Scientist: The target is a YkuS family protein from a Bacillota bacterium: MKGIIAVSDSLSDYRDMLEEEGYEVVSLEEGLDIADAVLISGMDRDHSGISAIDTEVPVLDVTGRRPDEVLRTLEERLELL

The starting binder is an antibody Fv: VH: QVQLVQSGAEVKKPGSSVKVSCKASGYTFTGYAIHWVRQAPGQGLEWMGWINSSRGTTQYNEKFKGRVTITADKSTSTAYMELSSLRSEDTAVYYCARRTRDLRYWGQGTTVTVSS VL: DIQMTQSPSSLSASVGDRVTITCKASQNIDNLLAWYQQKPGKAPKSLISSASNLQSGVPSRFSGSGSGTDFTLTISSLQPEDFATYFCQQRSGLRYTFGQGTKVEIK

In silico complex, binder last:
Amino acid sequence: MKGIIAVSDSLSDYRDMLEEEGYEVVSLEEGLDIADAVLISGMDRDHSGISAIDTEVPVLDVTGRRPDEVLRTLEERLELL
Amino acid sequence: QVQLVQSGAEVKKPGSSVKVSCKASGYTFTGYAIHWVRQAPGQGLEWMGWINSSRGTTQYNEKFKGRVTITADKSTSTAYMELSSLRSEDTAVYYCARRTRDLRYWGQGTTVTVSS
Amino acid sequence: DIQMTQSPSSLSASVGDRVTITCKASQNIDNLLAWYQQKPGKAPKSLISSASNLQSGVPSRFSGSGSGTDFTLTISSLQPEDFATYFCQQRSGLRYTFGQGTKVEIK
Repeated sequence: MKGIIAVSDSLSDYRDMLEEEGYEVVSLEEGLDIADAVLISGMDRDHSGISAIDTEVPVLDVTGRRPDEVLRTLEERLELL
Repeated sequence: QVQLVQSGAEVKKPGSSVKVSCKASGYTFTGYAIHWVRQAPGQGLEWMGWINSSRGTTQYNEKFKGRVTITADKSTSTAYMELSSLRSEDTAVYYCARRTRDLRYWGQGTTVTVSS
Repeated sequence: DIQMTQSPSSLSASVGDRVTITCKASQNIDNLLAWYQQKPGKAPKSLISSASNLQSGVPSRFSGSGSGTDFTLTISSLQPEDFATYFCQQRSGLRYTFGQGTKVEIK
């Protein structure tokens, strides 16, 4: 298992890809405190910027990005490459 | 190239405070949290807390809550740990560390000696 | 708080020996455990994350296993540079705790 990724419920397409790539996927509501990184979209924001999510780990906004690009960025941020 | 450079050794009297700095370079400071870990002479590692360097929010080990304050200055890419009401058992090496999945990058450590 | 208990506290071994260090959590922490190596006067060095994921640049003689409450660090053939103190560390939840350490000494 490469790491634990907290994913917004609205990003269901990312769950299957991340699990296939060897990640464990958790929800934002239940898994922020154990996650290694967080994926959100701009539509998930509650009028607050990405800084509204209180966590020690990287938070990536996937808005307008392809899943393969997001995966590469994630792996760079987690220093898995 | 990730580097964490800490301030120099300190000798303190009981009841005083100490503030240790940790200057980060080689990465985007606001992209990762900074942790503080200490180690008393001949003993193990003790986690003190972390700070979200972007938001300034913190989590502390309950043992130190009320005595420890962790802060970050985004303009200088520097984190600080201040420990107040010092006691002799606070004599330790204090480390800052940056988490990726684990605490991969560590500062060189700052020796704080509390002697009466 | 989740307590981490390492065994043994210290051990003596010869170059080439297989060394096993165990770490037990006071409650289930899934695989949320890391291993660190520390030499005197130096900061800890990360060896293994998530119980079994070897960090880049760490020799393949190091391996980790376990999940839940029981974890093991193994050095398959001890080398002179492996004489150090080893710590496990959990991160299940908001708090981090370290084991008390295992000192590996030359026999």

Where does it sit?

Colleague: It covers acidic target loops carrying Asp33, Asp36, Asp54 and Glu56, along with the chain's first residues and the stretch from helical Arg77 and Leu78 into Glu79 and Leu80. Numbering runs sequentially along each chain, without an antibody numbering scheme. All the structures and binding effects we discuss are inferred by computation, not observed.

Scientist: Heavy-chain Gly31, in CDR-H1, hydrogen-bonds to target Arg77 through its backbone. What does G31D do?

Colleague: It comes out ahead in the prediction and becomes the current lead. The aspartate rests against Arg77 and forms a salt bridge with it, probably helping by supplying a countercharge where glycine has no side chain.

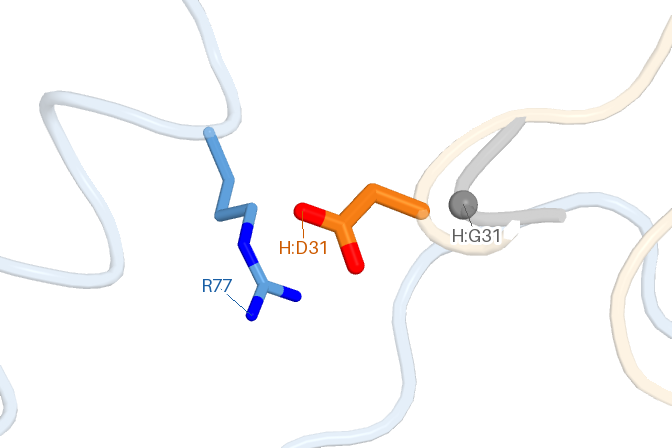
Heavy-chain G31D beside target Arg77, with the old side chain gray, the new one orange and target residues blue, as in all close-ups. These views use one predicted model apiece and draw its polar contacts as dashes; the text goes by what most predictions agree on, which may be fewer bonds.

Scientist: What about heavy-chain R55Q with light-chain R91F? The first arginine, in CDR-H2, lies against target Ala52. The second, in CDR-L3, pairs with target Asp36 and hydrogen-bonds to the Ile34 backbone.

Colleague: That mutant falls far behind in the prediction, with no reliable placement on the target. Phenylalanine can make neither of light-chain Arg91's polar bonds, a plausible cause, but the two replacements cannot be judged separately.

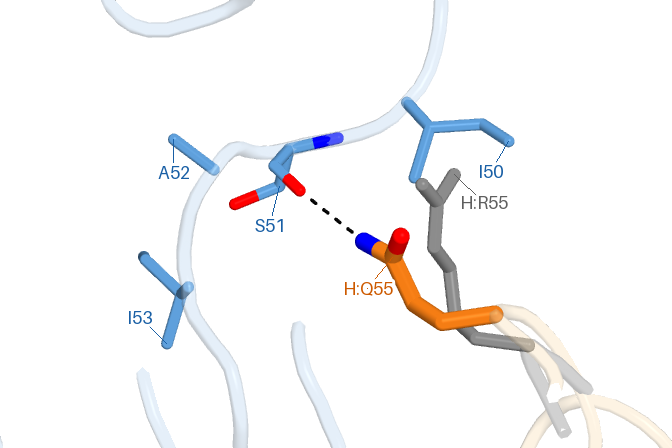
Heavy-chain R55Q with target Ile50, Ser51, Ala52 and Ile53.

Scientist: Heavy-chain Ala33, in CDR-H1, sits against target Glu56. How does A33N fare?

Colleague: The prediction puts it far behind the current lead and finds no dependable bound arrangement. With several binder side chains gathered around Glu56, there may be too little room for asparagine.

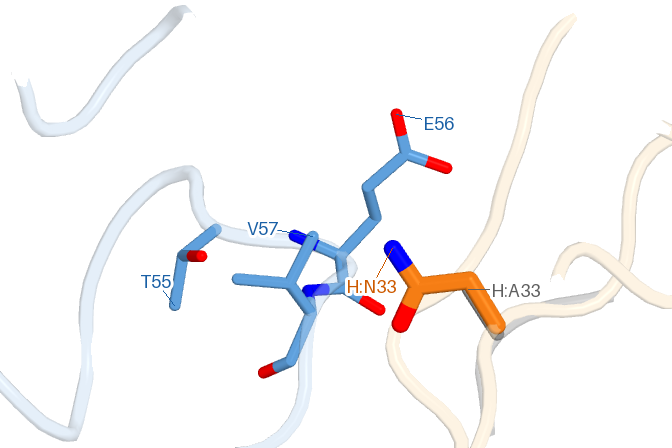
Heavy-chain A33N laid onto the earlier design's pose, with target Thr55, Glu56 and Val57.

Scientist: Take heavy-chain T57M and R101G together. Thr57, in CDR-H2, only grazes target Asp54. Arg101, in CDR-H3, lies against target Asp36, Leu78 and Leu80 and hydrogen-bonds to the Lys2 backbone.

Colleague: The pair comes out far behind in the prediction, and how it would dock is uncertain. Glycine removes a well-packed side chain and may loosen the loop, though the methionine could also be responsible.

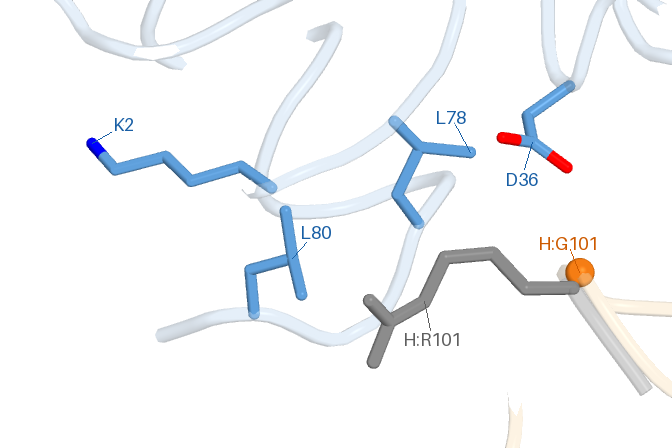
Heavy-chain R101G with target Lys2, Asp36, Leu78 and Leu80.

Scientist: And heavy-chain R55F with T57N, where the old residues touch target Ala52 and brush Asp54, respectively?

Colleague: This mutant moves ahead in the prediction, so both replacements join the current lead. The phenylalanine packs against target Ile50 and Val59, while the asparagine hydrogen-bonds to target Asp54 and the Thr55 backbone. A ring suits those hydrophobic side chains and an amide suits the polar loop, but either or both could account for the gain.

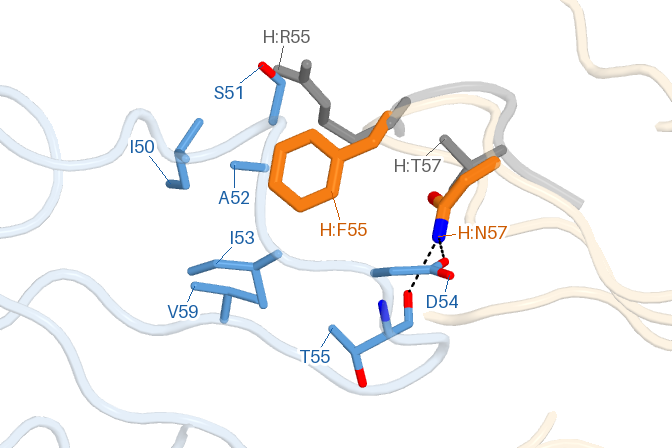
Heavy-chain R55F and T57N with target Ile50, the stretch from Ser51 to Thr55, and Val59.

Scientist: Back at heavy-chain Ala33, against target Glu56, what happens with A33S?

Colleague: It comes out behind in the prediction. Serine keeps the packing and hydrogen-bonds to both the side chain and backbone of Glu56, so the contacts don't explain the setback. Burying a hydroxyl may cost as much as its bonds return, or more.

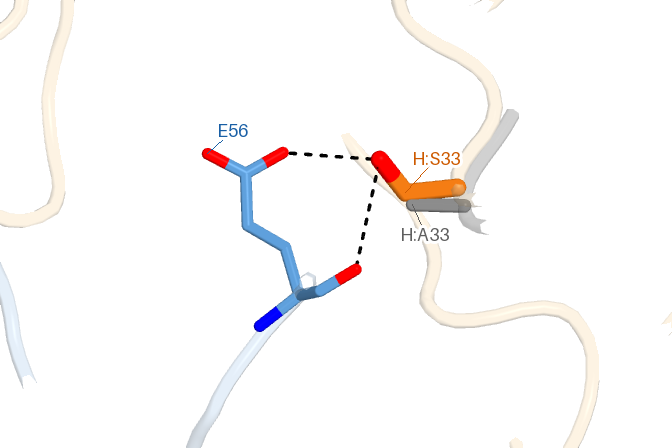
Heavy-chain A33S beside target Glu56.

Scientist: Light-chain Tyr96, in CDR-L3, both packs against target Glu56 and hydrogen-bonds to it. What about Y96Q?

Colleague: In the prediction it finishes behind the current lead. Glutamine keeps the hydrogen bond but not the packing. Heavy-chain Gln59 and light-chain Leu94 pick up target Asp54, while heavy-chain Arg99 loses its salt bridge to target Asp36 and heavy-chain Tyr105 loses target Glu79. The ring may help hold the wider interface in position.

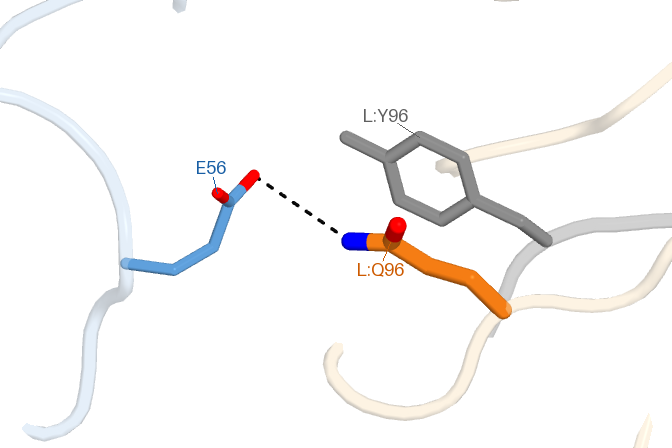
Light-chain Y96Q beside target Glu56.

Scientist: In the same loop, light-chain Leu94 rests on target Asp33. What does L94G do?

Colleague: It comes out ahead in the prediction and is carried forward. Glycine makes only slight contact with Asp33, and light-chain Asn53 regains a hydrogen bond to the backbone of target Met1. Leucine is a poor partner for a carboxylate, and removing it may let the loop settle more comfortably.

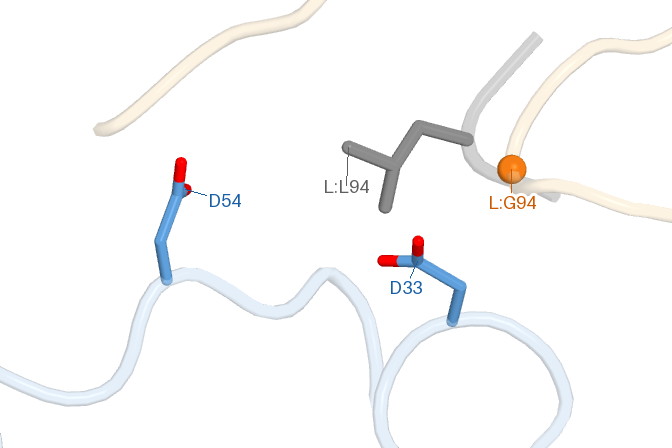
Light-chain L94G with target Asp33 and Asp54.

Scientist: Heavy-chain Asn52, in CDR-H2, hydrogen-bonds to the backbone of target Thr55. How does N52W compare?

Colleague: It lands far behind in the prediction. Tryptophan lies against target Thr55 and Val59, but the hydrogen bond is gone. The extra bulk probably fits poorly and may leave a backbone group without a partner.

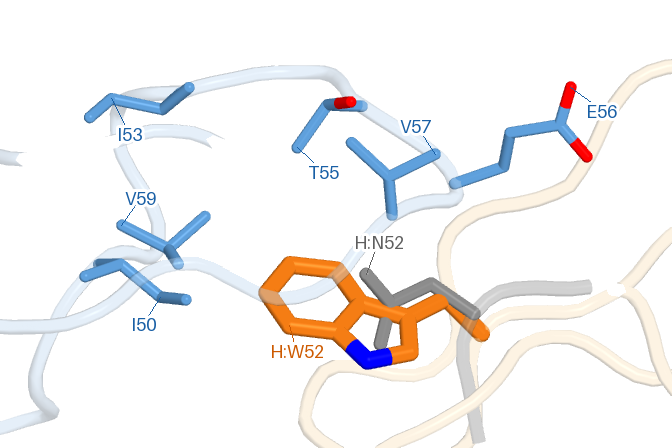
Heavy-chain N52W with target Ile50, Ile53, Thr55, Glu56, Val57 and Val59.

Scientist: Heavy-chain His35, in CDR-H1, hydrogen-bonds to target Glu56. What happens with H35K?

Colleague: The prediction leaves it far behind the current lead. Lysine forms a salt bridge with Glu56, but heavy-chain Asn57 loses its bond to the target Thr55 backbone, and heavy-chain Tyr105 again loses target Glu79. A flexible, charged chain may disturb a spot that the compact histidine fits, especially with heavy-chain Arg99 already pairing with Glu56.

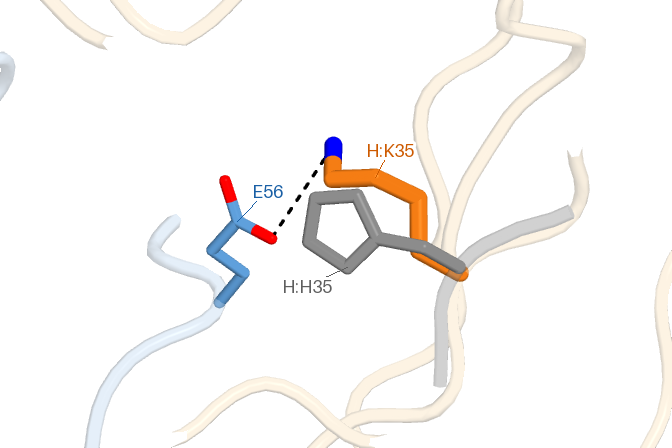
Heavy-chain H35K beside target Glu56.

Scientist: Heavy-chain Phe55 now rests on target Ile50 and Ser51. What about F55Y?

Colleague: The two come out about level in the prediction, and phenylalanine stays. Tyrosine still packs against Ile50, which suggests that the ring provides the useful contact and the hydroxyl adds little.

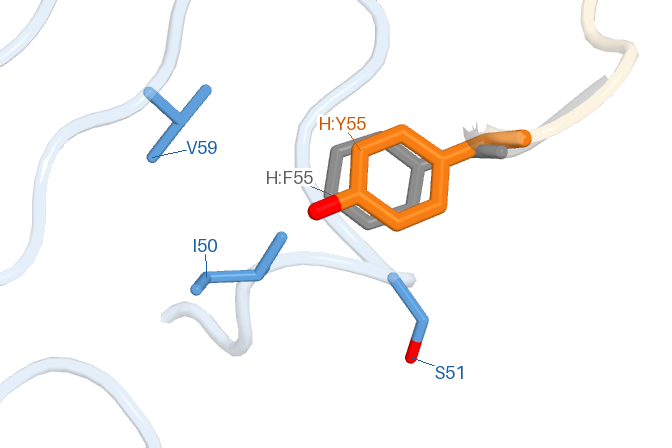
Heavy-chain F55Y with target Ile50, Ser51 and Val59.

Scientist: Heavy-chain Arg101 still bonds to the target Lys2 backbone and lies against Asp36, Leu78 and Leu80. What does R101L do?

Colleague: The prediction places it ahead, making it the current lead. Leucine gives up the hydrogen bond but keeps all three packing partners. With two target leucines there, a hydrophobic side chain likely fits better than a long, charged one. It also hints that lost packing matters more than lost charge in the earlier glycine mutant, though that one has a second replacement.

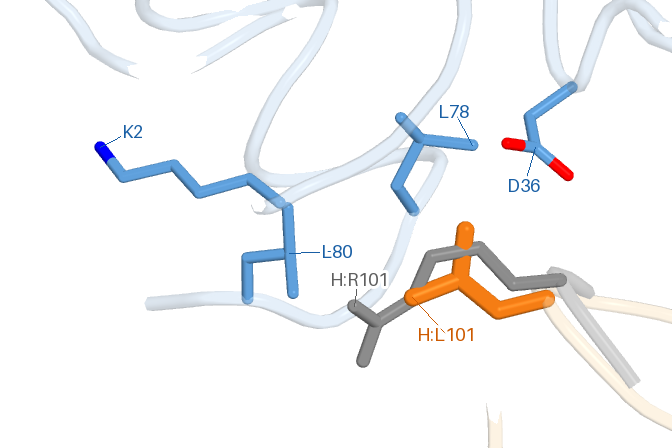
Heavy-chain R101L with target Lys2, Asp36, Leu78 and Leu80.

Scientist: How does heavy-chain A33S fare on this lead, with the alanine still against target Glu56?

Colleague: This time it comes out roughly even in the prediction, so alanine is retained. Serine packs against Glu56 and hydrogen-bonds to its backbone. Its effect seems to depend on the surrounding design, but it offers no advantage in either setting.

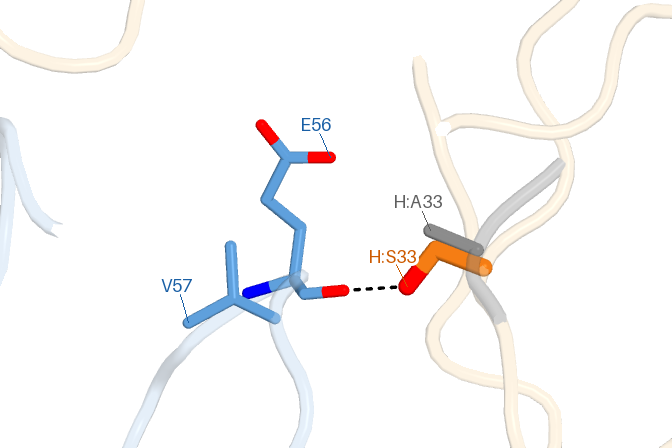
Heavy-chain A33S with target Glu56 and Val57.

Scientist: Suppose heavy-chain A33S is combined with light-chain Y96R. Both old residues pack against target Glu56, and the tyrosine also hydrogen-bonds to it.

Colleague: The prediction is about level again, and neither replacement is kept. Serine bonds to the side chain and backbone of Glu56, and arginine forms a salt bridge with it. Meanwhile, light-chain Gly94 loses a backbone-to-backbone hydrogen bond that the current lead makes with target Asp33. As serine alone changes little here, arginine appears tolerable, at least in its company.

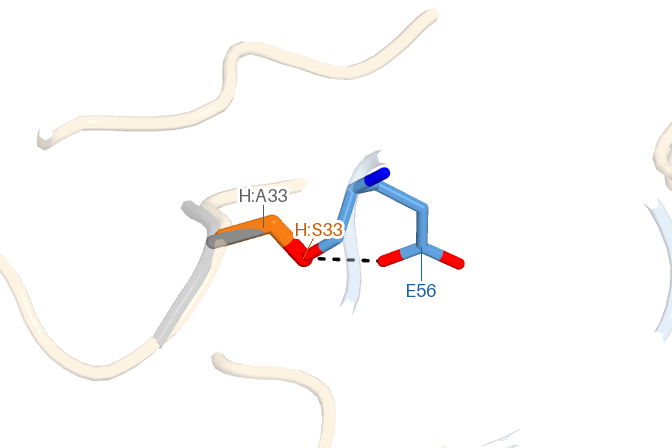
Heavy-chain A33S beside target Glu56.

Scientist: And light-chain Y96K alone, in place of the tyrosine's packing and hydrogen bond at target Glu56?

Colleague: That comes out far behind in the prediction, despite a salt bridge to Glu56. Heavy-chain Arg104 gains a bond to the target Glu79 backbone, but heavy-chain Thr100 loses its Leu78 packing and Glu79 bond, and heavy-chain Tyr105 stops packing against Glu79. Charge alone is apparently not enough. Arginine's broad, flat end may stand in for the ring better than lysine can, though the accompanying serine clouds that comparison.

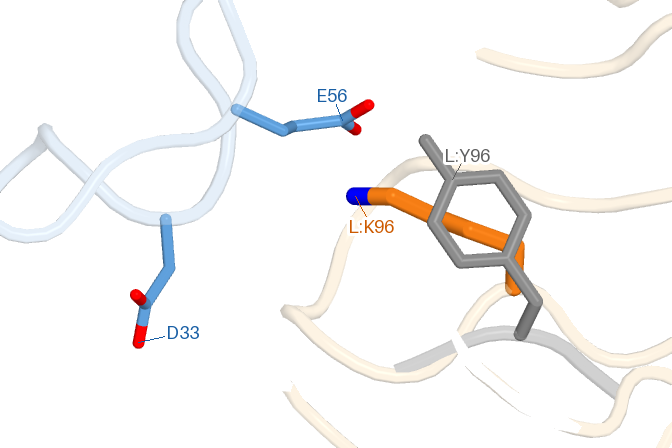
Light-chain Y96K with target Asp33 and Glu56.

Scientist: Light-chain Asp30, in CDR-L1, has no lasting contact with the target. What does D30N do?

Colleague: It finishes essentially even in the prediction, and aspartate stays. Asparagine makes no consistent contact either, so removing a charge this far out seems to matter little.

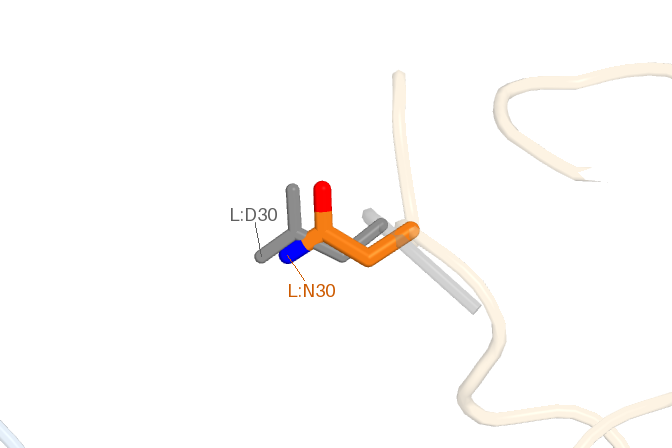
Close-up of light-chain D30N, with no target residue near enough to be drawn.

Scientist: What about light-chain Y96D, again replacing the tyrosine that packs against and bonds to target Glu56?

Colleague: It drops far behind in the prediction. Aspartate has no stable contact with the target, probably because it is short and repelled by Glu56. Heavy-chain Asn57 and Thr100 lose their bonds to the target's Thr55 backbone and Glu79, respectively. New contacts from heavy-chain Arg104 to target Glu79 and light-chain Asn31 to target Met1 apparently don't compensate.

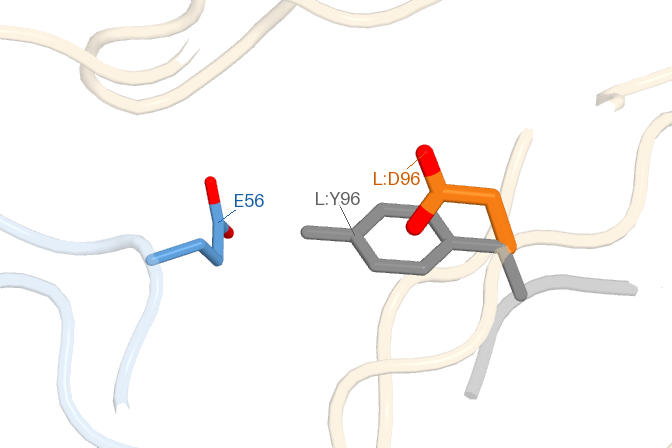
Light-chain Y96D with target Glu56.

Scientist: Heavy-chain Trp50, in CDR-H2, lies against target Thr55 and Glu56. How does W50Y compare?

Colleague: It comes out about level in the prediction, so tryptophan remains. Tyrosine keeps the Glu56 packing without the Thr55 contact, suggesting that either aromatic ring serves.

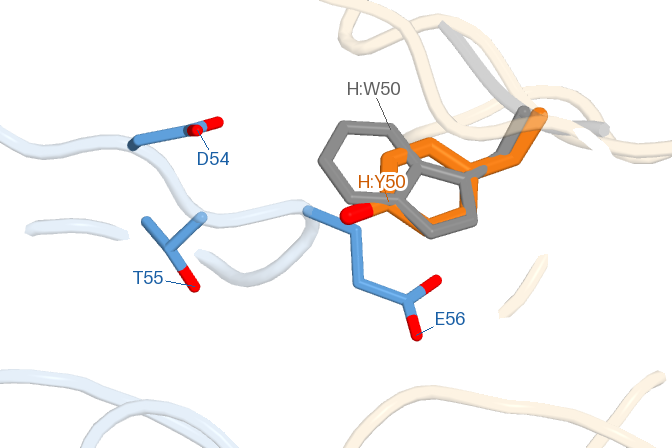
Heavy-chain W50Y with target Asp54, Thr55 and Glu56.

Scientist: Which design is best overall?

Colleague: The one carrying heavy-chain G31D, R55F, T57N and R101L, plus light-chain L94G. It comes out far ahead of the start in the prediction, with a confidently modelled interface. Its sequence is: VH: QVQLVQSGAEVKKPGSSVKVSCKASGYTFTDYAIHWVRQAPGQGLEWMGWINSSFGNTQYNEKFKGRVTITADKSTSTAYMELSSLRSEDTAVYYCARRTLDLRYWGQGTTVTVSS VL: DIQMTQSPSSLSASVGDRVTITCKASQNIDNLLAWYQQKPGKAPKSLISSASNLQSGVPSRFSGSGSGTDFTLTISSLQPEDFATYFCQQRSGGRYTFGQGTKVEIK

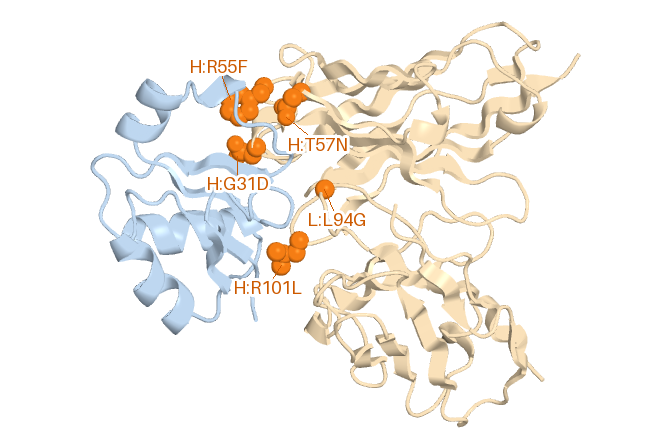
The whole final complex, with the target pale blue, the binder pale orange and side chains that differ from the start as orange spheres.

Scientist: So what does this target want from a binder?

Colleague: The predictions favor a closely fitted setting for target Glu56: a small heavy-chain Ala33, hydrogen bonds from heavy-chain His35 and light-chain Tyr96, an aromatic ring at heavy-chain position 50, and a salt bridge from heavy-chain Arg99. That arginine and light-chain Arg91 also pair with target Asp36. Target Glu79 is held by heavy-chain Arg98, Thr100, Arg104 and Tyr105, though no replacement probes those positions.

Around that core, they favor an acid at heavy-chain 31 facing target Arg77, leucine at heavy-chain 101 against target Leu78 and Leu80, and glycine at light-chain 94 beside target Asp33. Heavy-chain Asn52 suits the target Thr55 backbone. An aromatic at heavy-chain 55 on target Ile50 and asparagine at heavy-chain 57 by target Asp54 are supported as a pair.

They argue against enlarging heavy-chain Ala33 or Asn52, putting an acid next to target Glu56, or exchanging the histidine or tyrosine around it for lysine. On this acidic surface, a new salt bridge or hydrogen bond seems to help only when the side chain also fits and the other contacts survive.